# Side-chain substitutions in a minibinder against a histidine phosphatase family protein

Target sequence: MKIYLIRHGMTAGNREKRYVGCHTDEDLCEEGIAQIQSNEYPRVDRLYVSPLKRCITTAELIYPHMPMVTNVKLEEMDFGDFEYKNYHELNGNAAYQAWIDSGGRTAFPNGEGREQFSRRCVEGFWECLADCKDTDRVAFVVHGGTIMAIMEQYGEPKGEYYKWQIANGAYLSLEVMKSL

Starting binder sequence: MTKYNRKAKVTIEDSKGEEFTFTIYFADNYGWKIEADLNEKQWFLVWVLLHYLLSDEFTDVKVEF

Co-folded model of the target and the binder:
């Protein structure tokens, strides 16, 4: 199976450098729409999408003629108390500094930890692939955190979680075989 | 295919005076990619920097890790 993990286009929150998590359901900004429309994307047989508006709109722009299947486990990280805040709002916050000092490993206050998040992303990934054939080309239109979680597990060459960061509207590819 | 037509070499110095470097490539459509050989903490710091600290609107930024 050829898998394409596509990060949704830019939103206003992304432009403002905010932590845009699963509790923010904003859509693409005009720059984000233009960005998606200017890019080239692979042809695919199956389309799976995070149910958040920014992913739905991105998928509709890329694959306007394809049915999409949503899975809630593909949603972005729950940033908890940091949701939709930027560095101006977080600078001097003791909990934010502690999270920085941990290397992003601790749970967000009232949010998700990275291990918990990665587990649900991988579960959602395999739930989607259960209906796919090993010859299928499969697109996932998802979030930056979701892509890092999947690529940490299955990316080649092996790399740690934050290595797999990509820009809005970019994608990574991997090959997966269910029979193995 | 995204065309990368600009690059920058970025050096970050931590509070202990230790430095690391990465290369970032830019495209006209707000695309970028990173080329580096970094450890786990350094990749996290690059992620915070690129996604949450750096903006084309900033004229002066101080970051302490």

The target is a histidine phosphatase family protein from Eubacteriales, or possibly one domain of it. Its binding site combines a largely nonpolar patch (Trp99, Ile100, Met148, Tyr162) with charged residues (Arg105, Arg114, Glu160) and a loop running from Gln165 to Ala167. The 65-residue binder meets it mainly through its helix and third strand.

Every structure and outcome here reflects a computer model's judgement of the interface, and none was measured in a laboratory. Each mutant is built from, and compared with, the incumbent, meaning the best design so far.

## 1. Trp47Phe

Trp47, on the binder's helix, lies against the target's Trp99, Met148, Tyr162 and Gln165. With phenylalanine in its place, predicted affinity is essentially unchanged, and the starting design remains the incumbent.

The smaller ring loses Trp99 but keeps the other partners. Elsewhere, hydrogen bonds from the binder's Lys41 to the target's Asp101 backbone and from the binder's His51 to the target's Gln165 disappear. Phenylalanine probably covers enough of this patch to serve.

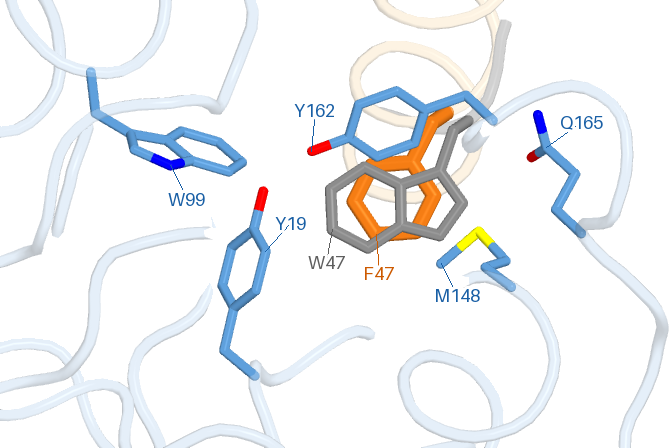
Trp47Phe among the target's Tyr19, Trp99, Met148, Tyr162 and Gln165, with the old side chain in gray, the new one in orange and target residues in blue. These views use one predicted model apiece and draw its polar contacts as dashes; the text follows the consensus of the predictions, so the two can differ.

## 2. Glu40Asp

The binder's Glu40, also helical, forms salt bridges with the target's Arg105 and Arg114 while resting against the like-charged Glu160. Shortening it to aspartate leaves the modelled interface about as good as before, so the substitution is not kept.

Aspartate still pairs with Arg105 and stays near Glu160, but it no longer reaches Arg114. That bridge appears dispensable while the acid keeps its other partner.

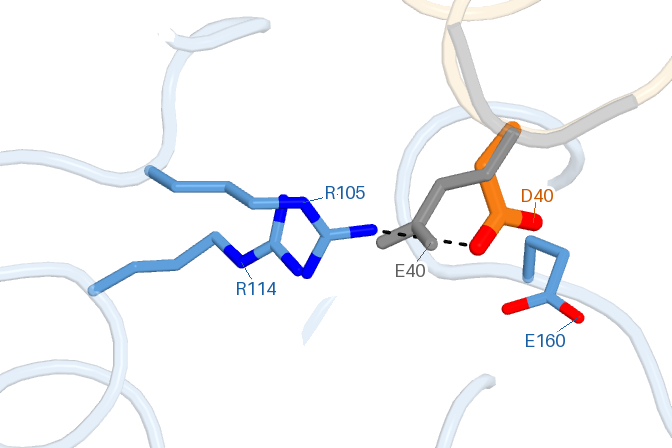
Glu40Asp beside the target's Arg105, Arg114 and Glu160.

## 3. Asp56Ser

Asp56 sits in the loop after the binder's helix and has no lasting contact with the target. The serine mutant performs on a par with the incumbent in silico and is set aside.

Serine finds no partner either, so the change probably removes a charge that the target hardly senses.

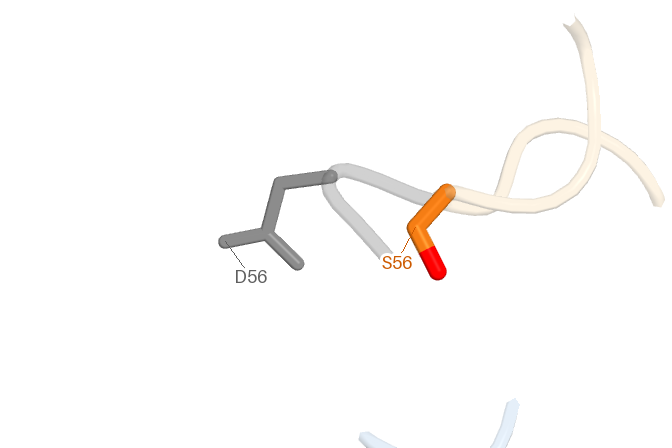
Asp56Ser, with the old binder laid onto the new pose and no target residue near enough to draw.

## 4. Asn29Lys

From a binder loop, Asn29 hydrogen-bonds to the target's Asn39 and makes a backbone hydrogen bond with its Gln35. Lysine here is predicted to bind about as tightly, and the incumbent stands.

The lysine makes no persistent contact, so these bonds vanish at no apparent cost. Polar contacts at an interface's edge often add little, because water can satisfy the same groups.

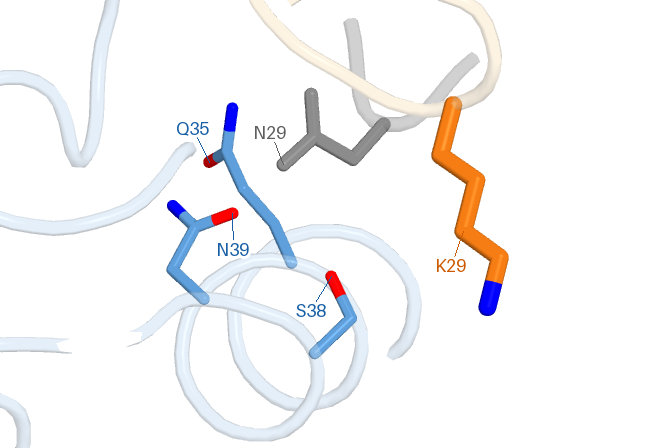
Asn29Lys near the target's Gln35, Ser38 and Asn39.

## 5. Leu50Phe

The binder's helical Leu50 makes a backbone hydrogen bond with the target's Lys17. Predicted affinity holds steady with phenylalanine, which is not carried forward.

The bond survives, and the binder's Val48 gains contact with the target's Trp99. The ring itself finds no new packing, which may be why its extra bulk brings nothing.

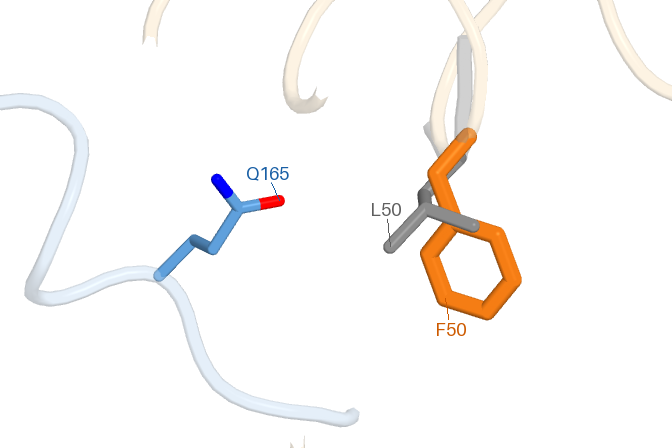
Leu50Phe near the target's Gln165.

## 6. Phe44Tyr

Phe44, on the binder's helix, nestles among the target's Trp99, Ile100, Gly103, Gly104 and Tyr162. Adding a hydroxyl to make tyrosine neither improves nor degrades the modelled interface appreciably, and phenylalanine stays.

Tyrosine hydrogen-bonds to the backbone of Ile100 and Gly104 but gives up packing against Trp99 and Ile100. The new bonds may just repay that loss and the cost of stripping water from the hydroxyl.

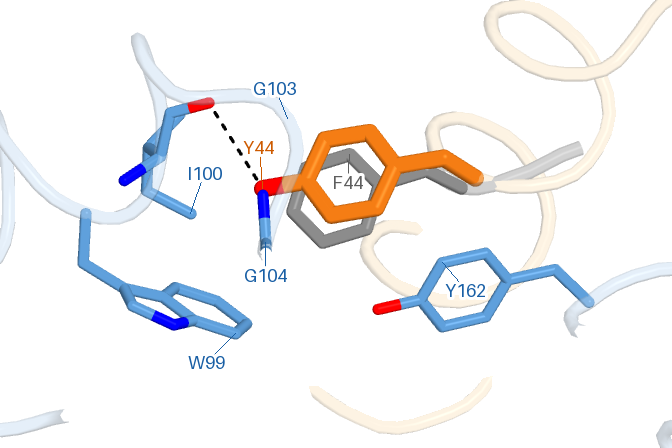
Phe44Tyr among the target's Trp99, Ile100, Gly103, Gly104 and Tyr162.

## 7. Val46Asp

Val46, in the binder's helix, only grazes the target's Gln165. With aspartate there, predicted affinity decreases sharply, and the mutant is discarded.

The model cannot place this binder with confidence, so there are no reliable new contacts to read. Losing so faint a contact hardly explains the result. Aspartate is a poor helix former and is costly to bury, so it may disturb the binder's own fold or put a charge where water cannot reach it.

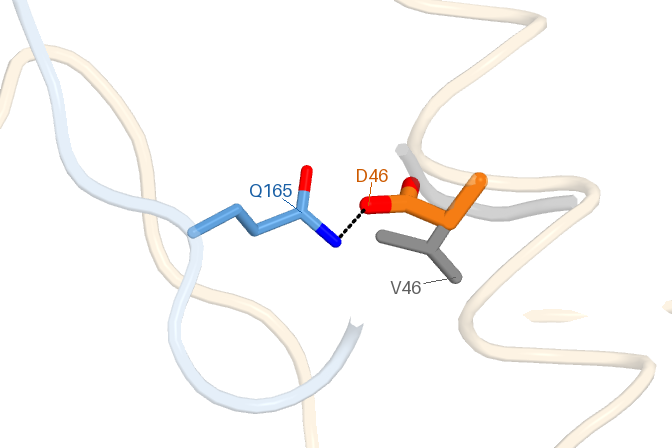
Val46Asp near the target's Gln165.

## 8. Leu54Asp

Leu54 lies in the loop just past the binder's helix and makes a backbone hydrogen bond with the target's Lys17. The aspartate mutant is predicted to bind more tightly and becomes the incumbent.

Asp54 gives up Lys17 and merely brushes the target's His88, but other contacts rearrange. The binder's Trp47 now also reaches the target's Tyr19 and Phe79, and its Val48 meets the target's Trp99. Meanwhile the binder's Ile34 and His51 lose their contacts with the target's Gln165, and its Lys41 loses the bond to the target's Asp101.

The benefit may therefore be indirect, with the helix settling differently against the aromatic residues. Asp54's own contact is too faint to account for it.

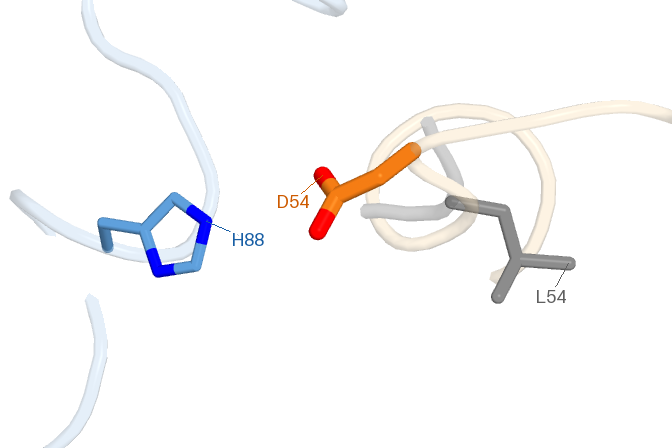
Leu54Asp near the target's His88, with the old binder laid onto the new pose.

## 9. Tyr52Arg

Tyr52, near the end of the binder's helix, rested on the target's Arg18 and Tyr19 in the starting design, but in the incumbent it lies against the target's Tyr87. On changing it to arginine, predicted affinity increases. This mutant, which retains Asp54, takes over as incumbent.

Arg52 also lies against Tyr87, and the binder's Asp54 now hydrogen-bonds to the target's His88. Arginine's flat, positive tip can sit favorably on an aromatic ring, and its flexibility may let the neighboring loop settle. Both explanations are inferences, since the packing partner is unchanged.

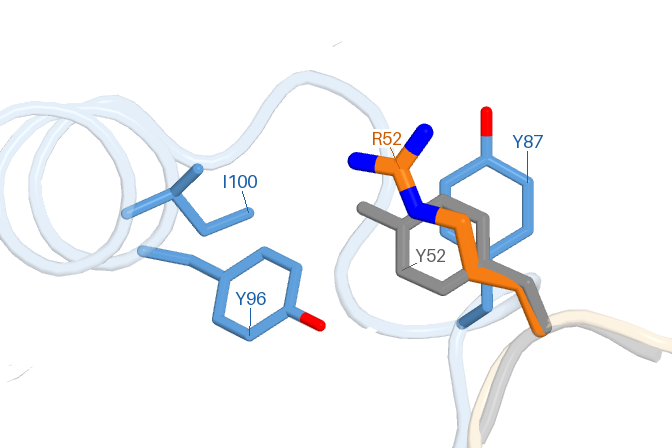
Tyr52Arg with the target's Tyr87, Tyr96 and Ile100.

## 10. Tyr30Trp

On the binder's third strand, Tyr30 covers the target's Met10 and Glu31. Tryptophan makes no real difference to predicted affinity and is not adopted.

It touches the same residues, suggesting that tyrosine already covers the useful surface. New hydrogen bonds from the binder's Thr2 and Asn29, to the target's Asn39 and Ser38 respectively, bring no evident benefit.

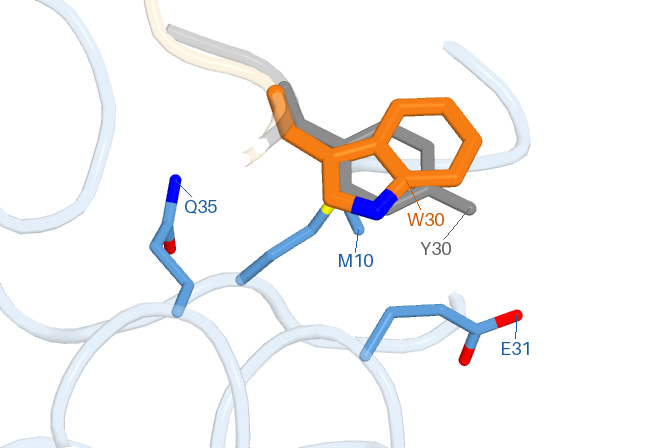
Tyr30Trp beside the target's Met10, Glu31 and Gln35.

## 11. Trp47Phe

This substitution returns in a new setting, as the binder's Trp47 now touches the target's Tyr19 and Phe79 as well as Trp99, Met148, Tyr162 and Gln165. The mutant matches the incumbent in silico, and tryptophan is retained.

Phenylalanine loses Tyr19 and Phe79 and keeps the rest. That tolerance suggests the extra reach of Trp47 is not, by itself, the reason Leu54Asp helped.

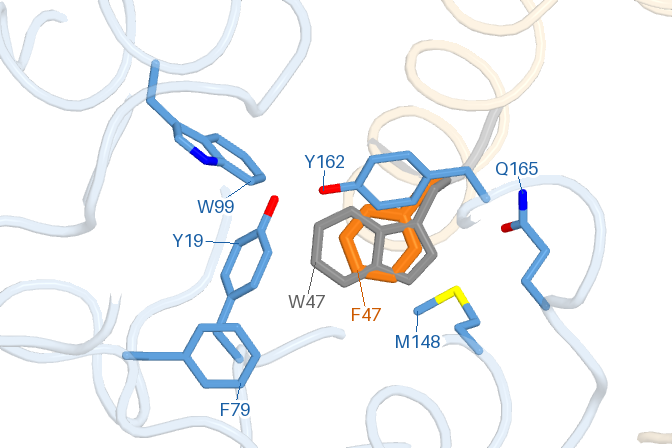
Trp47Phe among the target's Tyr19, Phe79, Trp99, Met148, Tyr162 and Gln165.

## 12. Lys62His

Lys62, on the binder's fourth strand, has no regular partner on the target. With histidine the modelled interface is of similar quality, so the incumbent continues.

Histidine also stays clear of the target, which probably explains the indifference. The binder's Val48 slips off the target's Ile100 without an apparent penalty.

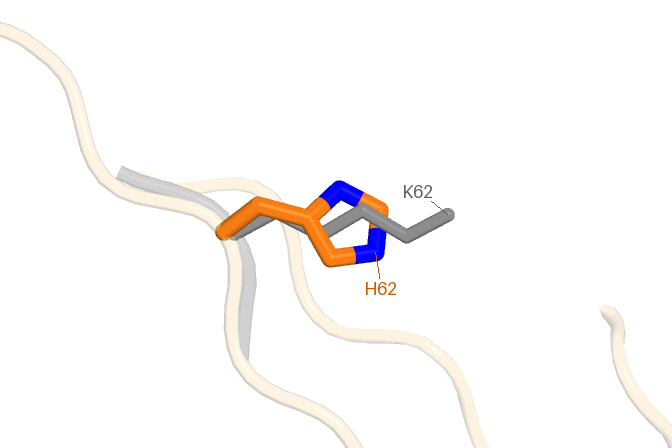
Lys62His, with no target residue within drawing range.

## 13. Leu50Phe

In the incumbent, the binder's Leu50 only skims the target's Lys17 and Gln165. Trying phenylalanine again leaves predicted affinity level, and leucine stays.

The ring skims the same residues. In both settings, this position seems poorly placed to turn added size into packing.

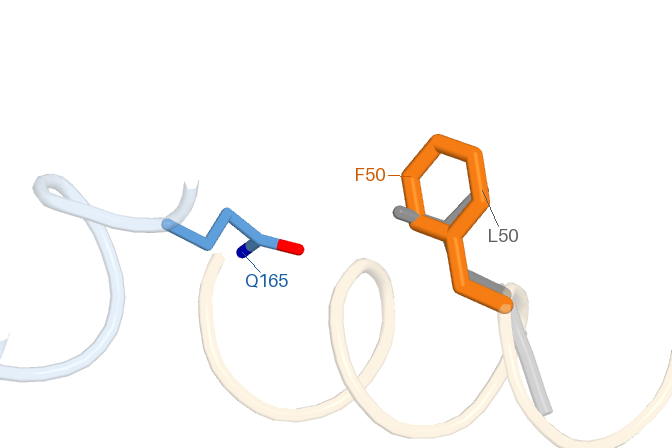
Leu50Phe in the updated binder, near the target's Gln165.

## 14. Val48Phe

Val48, on the binder's helix, fits against the target's Trp99 and Ile100. When it is enlarged to phenylalanine, the modelled interface deteriorates, and the substitution is dropped.

The ring keeps Ile100 but loses Trp99. The binder's Trp47 also leaves the target's Phe79, and its Asp54 no longer bonds to the target's His88. Contacts from the starting design return, joining the binder's Ile34 and Leu50 to the target's Gln165 and Lys17 respectively. The ring is plausibly too bulky for this spot and nudges the helix out of its preferred seat.

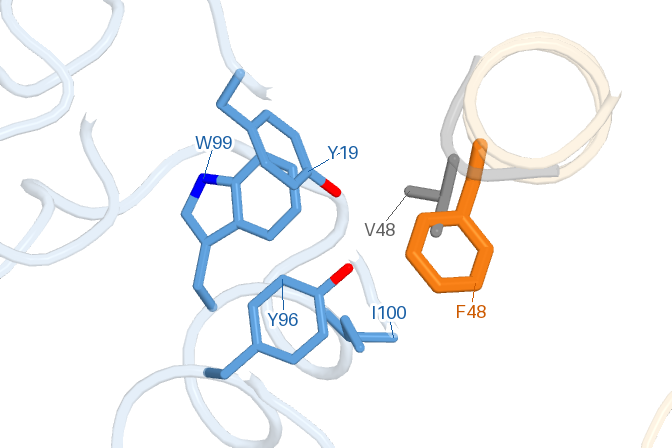
Val48Phe among the target's Tyr19, Tyr96, Trp99 and Ile100.

## 15. Gly31Gln

Gly31, in the binder's third strand, makes only glancing contact with the target's Gln35 and Ala167. The glutamine mutant is predicted to bind about equally well and does not replace the incumbent.

Glutamine lightly touches the target's Asn39 and Ala167, so there seems to be room here but little to grip. Among other shifts, the bond between the binder's Asp54 and the target's His88 disappears, suggesting that it is not essential on its own.

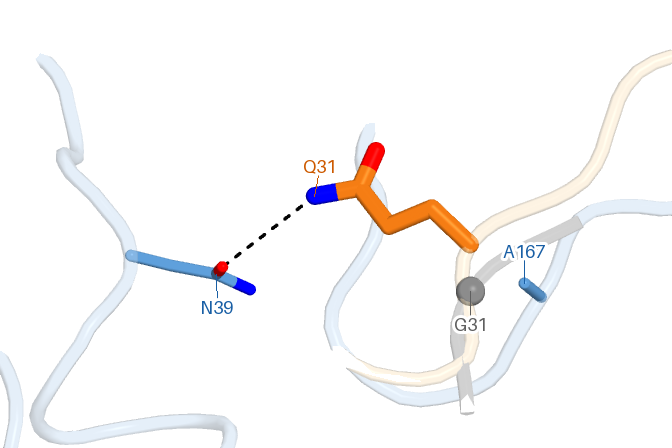
Gly31Gln near the target's Asn39 and Ala167.

## The best design

The best design carries Leu54Asp and Tyr52Arg. It outperforms the starting binder in silico, and its interface is modelled with confidence.

Final binder sequence: MTKYNRKAKVTIEDSKGEEFTFTIYFADNYGWKIEADLNEKQWFLVWVLLHRLDSDEFTDVKVEF

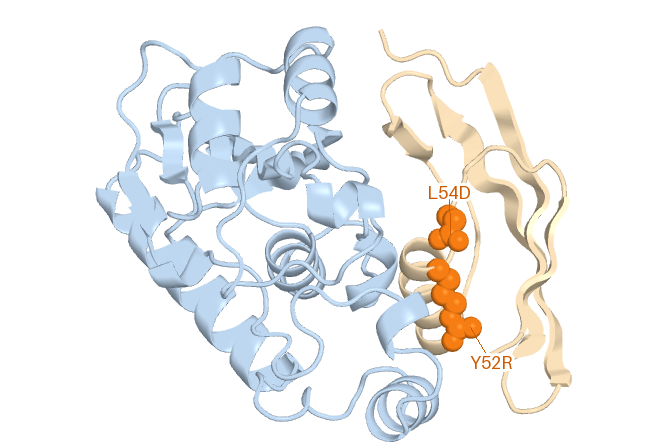
The final complex, with the target in pale blue, the binder in pale orange and the substituted side chains, Arg52 and Asp54, as orange spheres.

## What this target wants from a binder

The predictions favor a helix that presents aromatic rings to the target's patch around Trp99 and Tyr162. Binder position 44 accepts phenylalanine or tyrosine, and position 47 accepts tryptophan or phenylalanine. Beside them, position 48 does better with a compact valine than with phenylalanine.

The binder's Trp43 lies on the target's Tyr162 and Lys163, and its Trp32 on the target's Gln165 to Ala167, though neither tryptophan was varied. Binder position 30 covers the target's Met10 with either tyrosine or tryptophan. At position 40, either acid can pair with the target's Arg105.

The predicted gains come from the end of the binder's helix and the adjoining loop: aspartate at 54 near the target's His88 and, tested only with that aspartate present, arginine at 52 against the target's Tyr87. The substitutions tried at binder positions 29, 31, 50, 56 and 62 make little difference. The models argue against a bulky ring at 48 and, most strongly, against aspartate at 46, even though the valine there scarcely meets the target.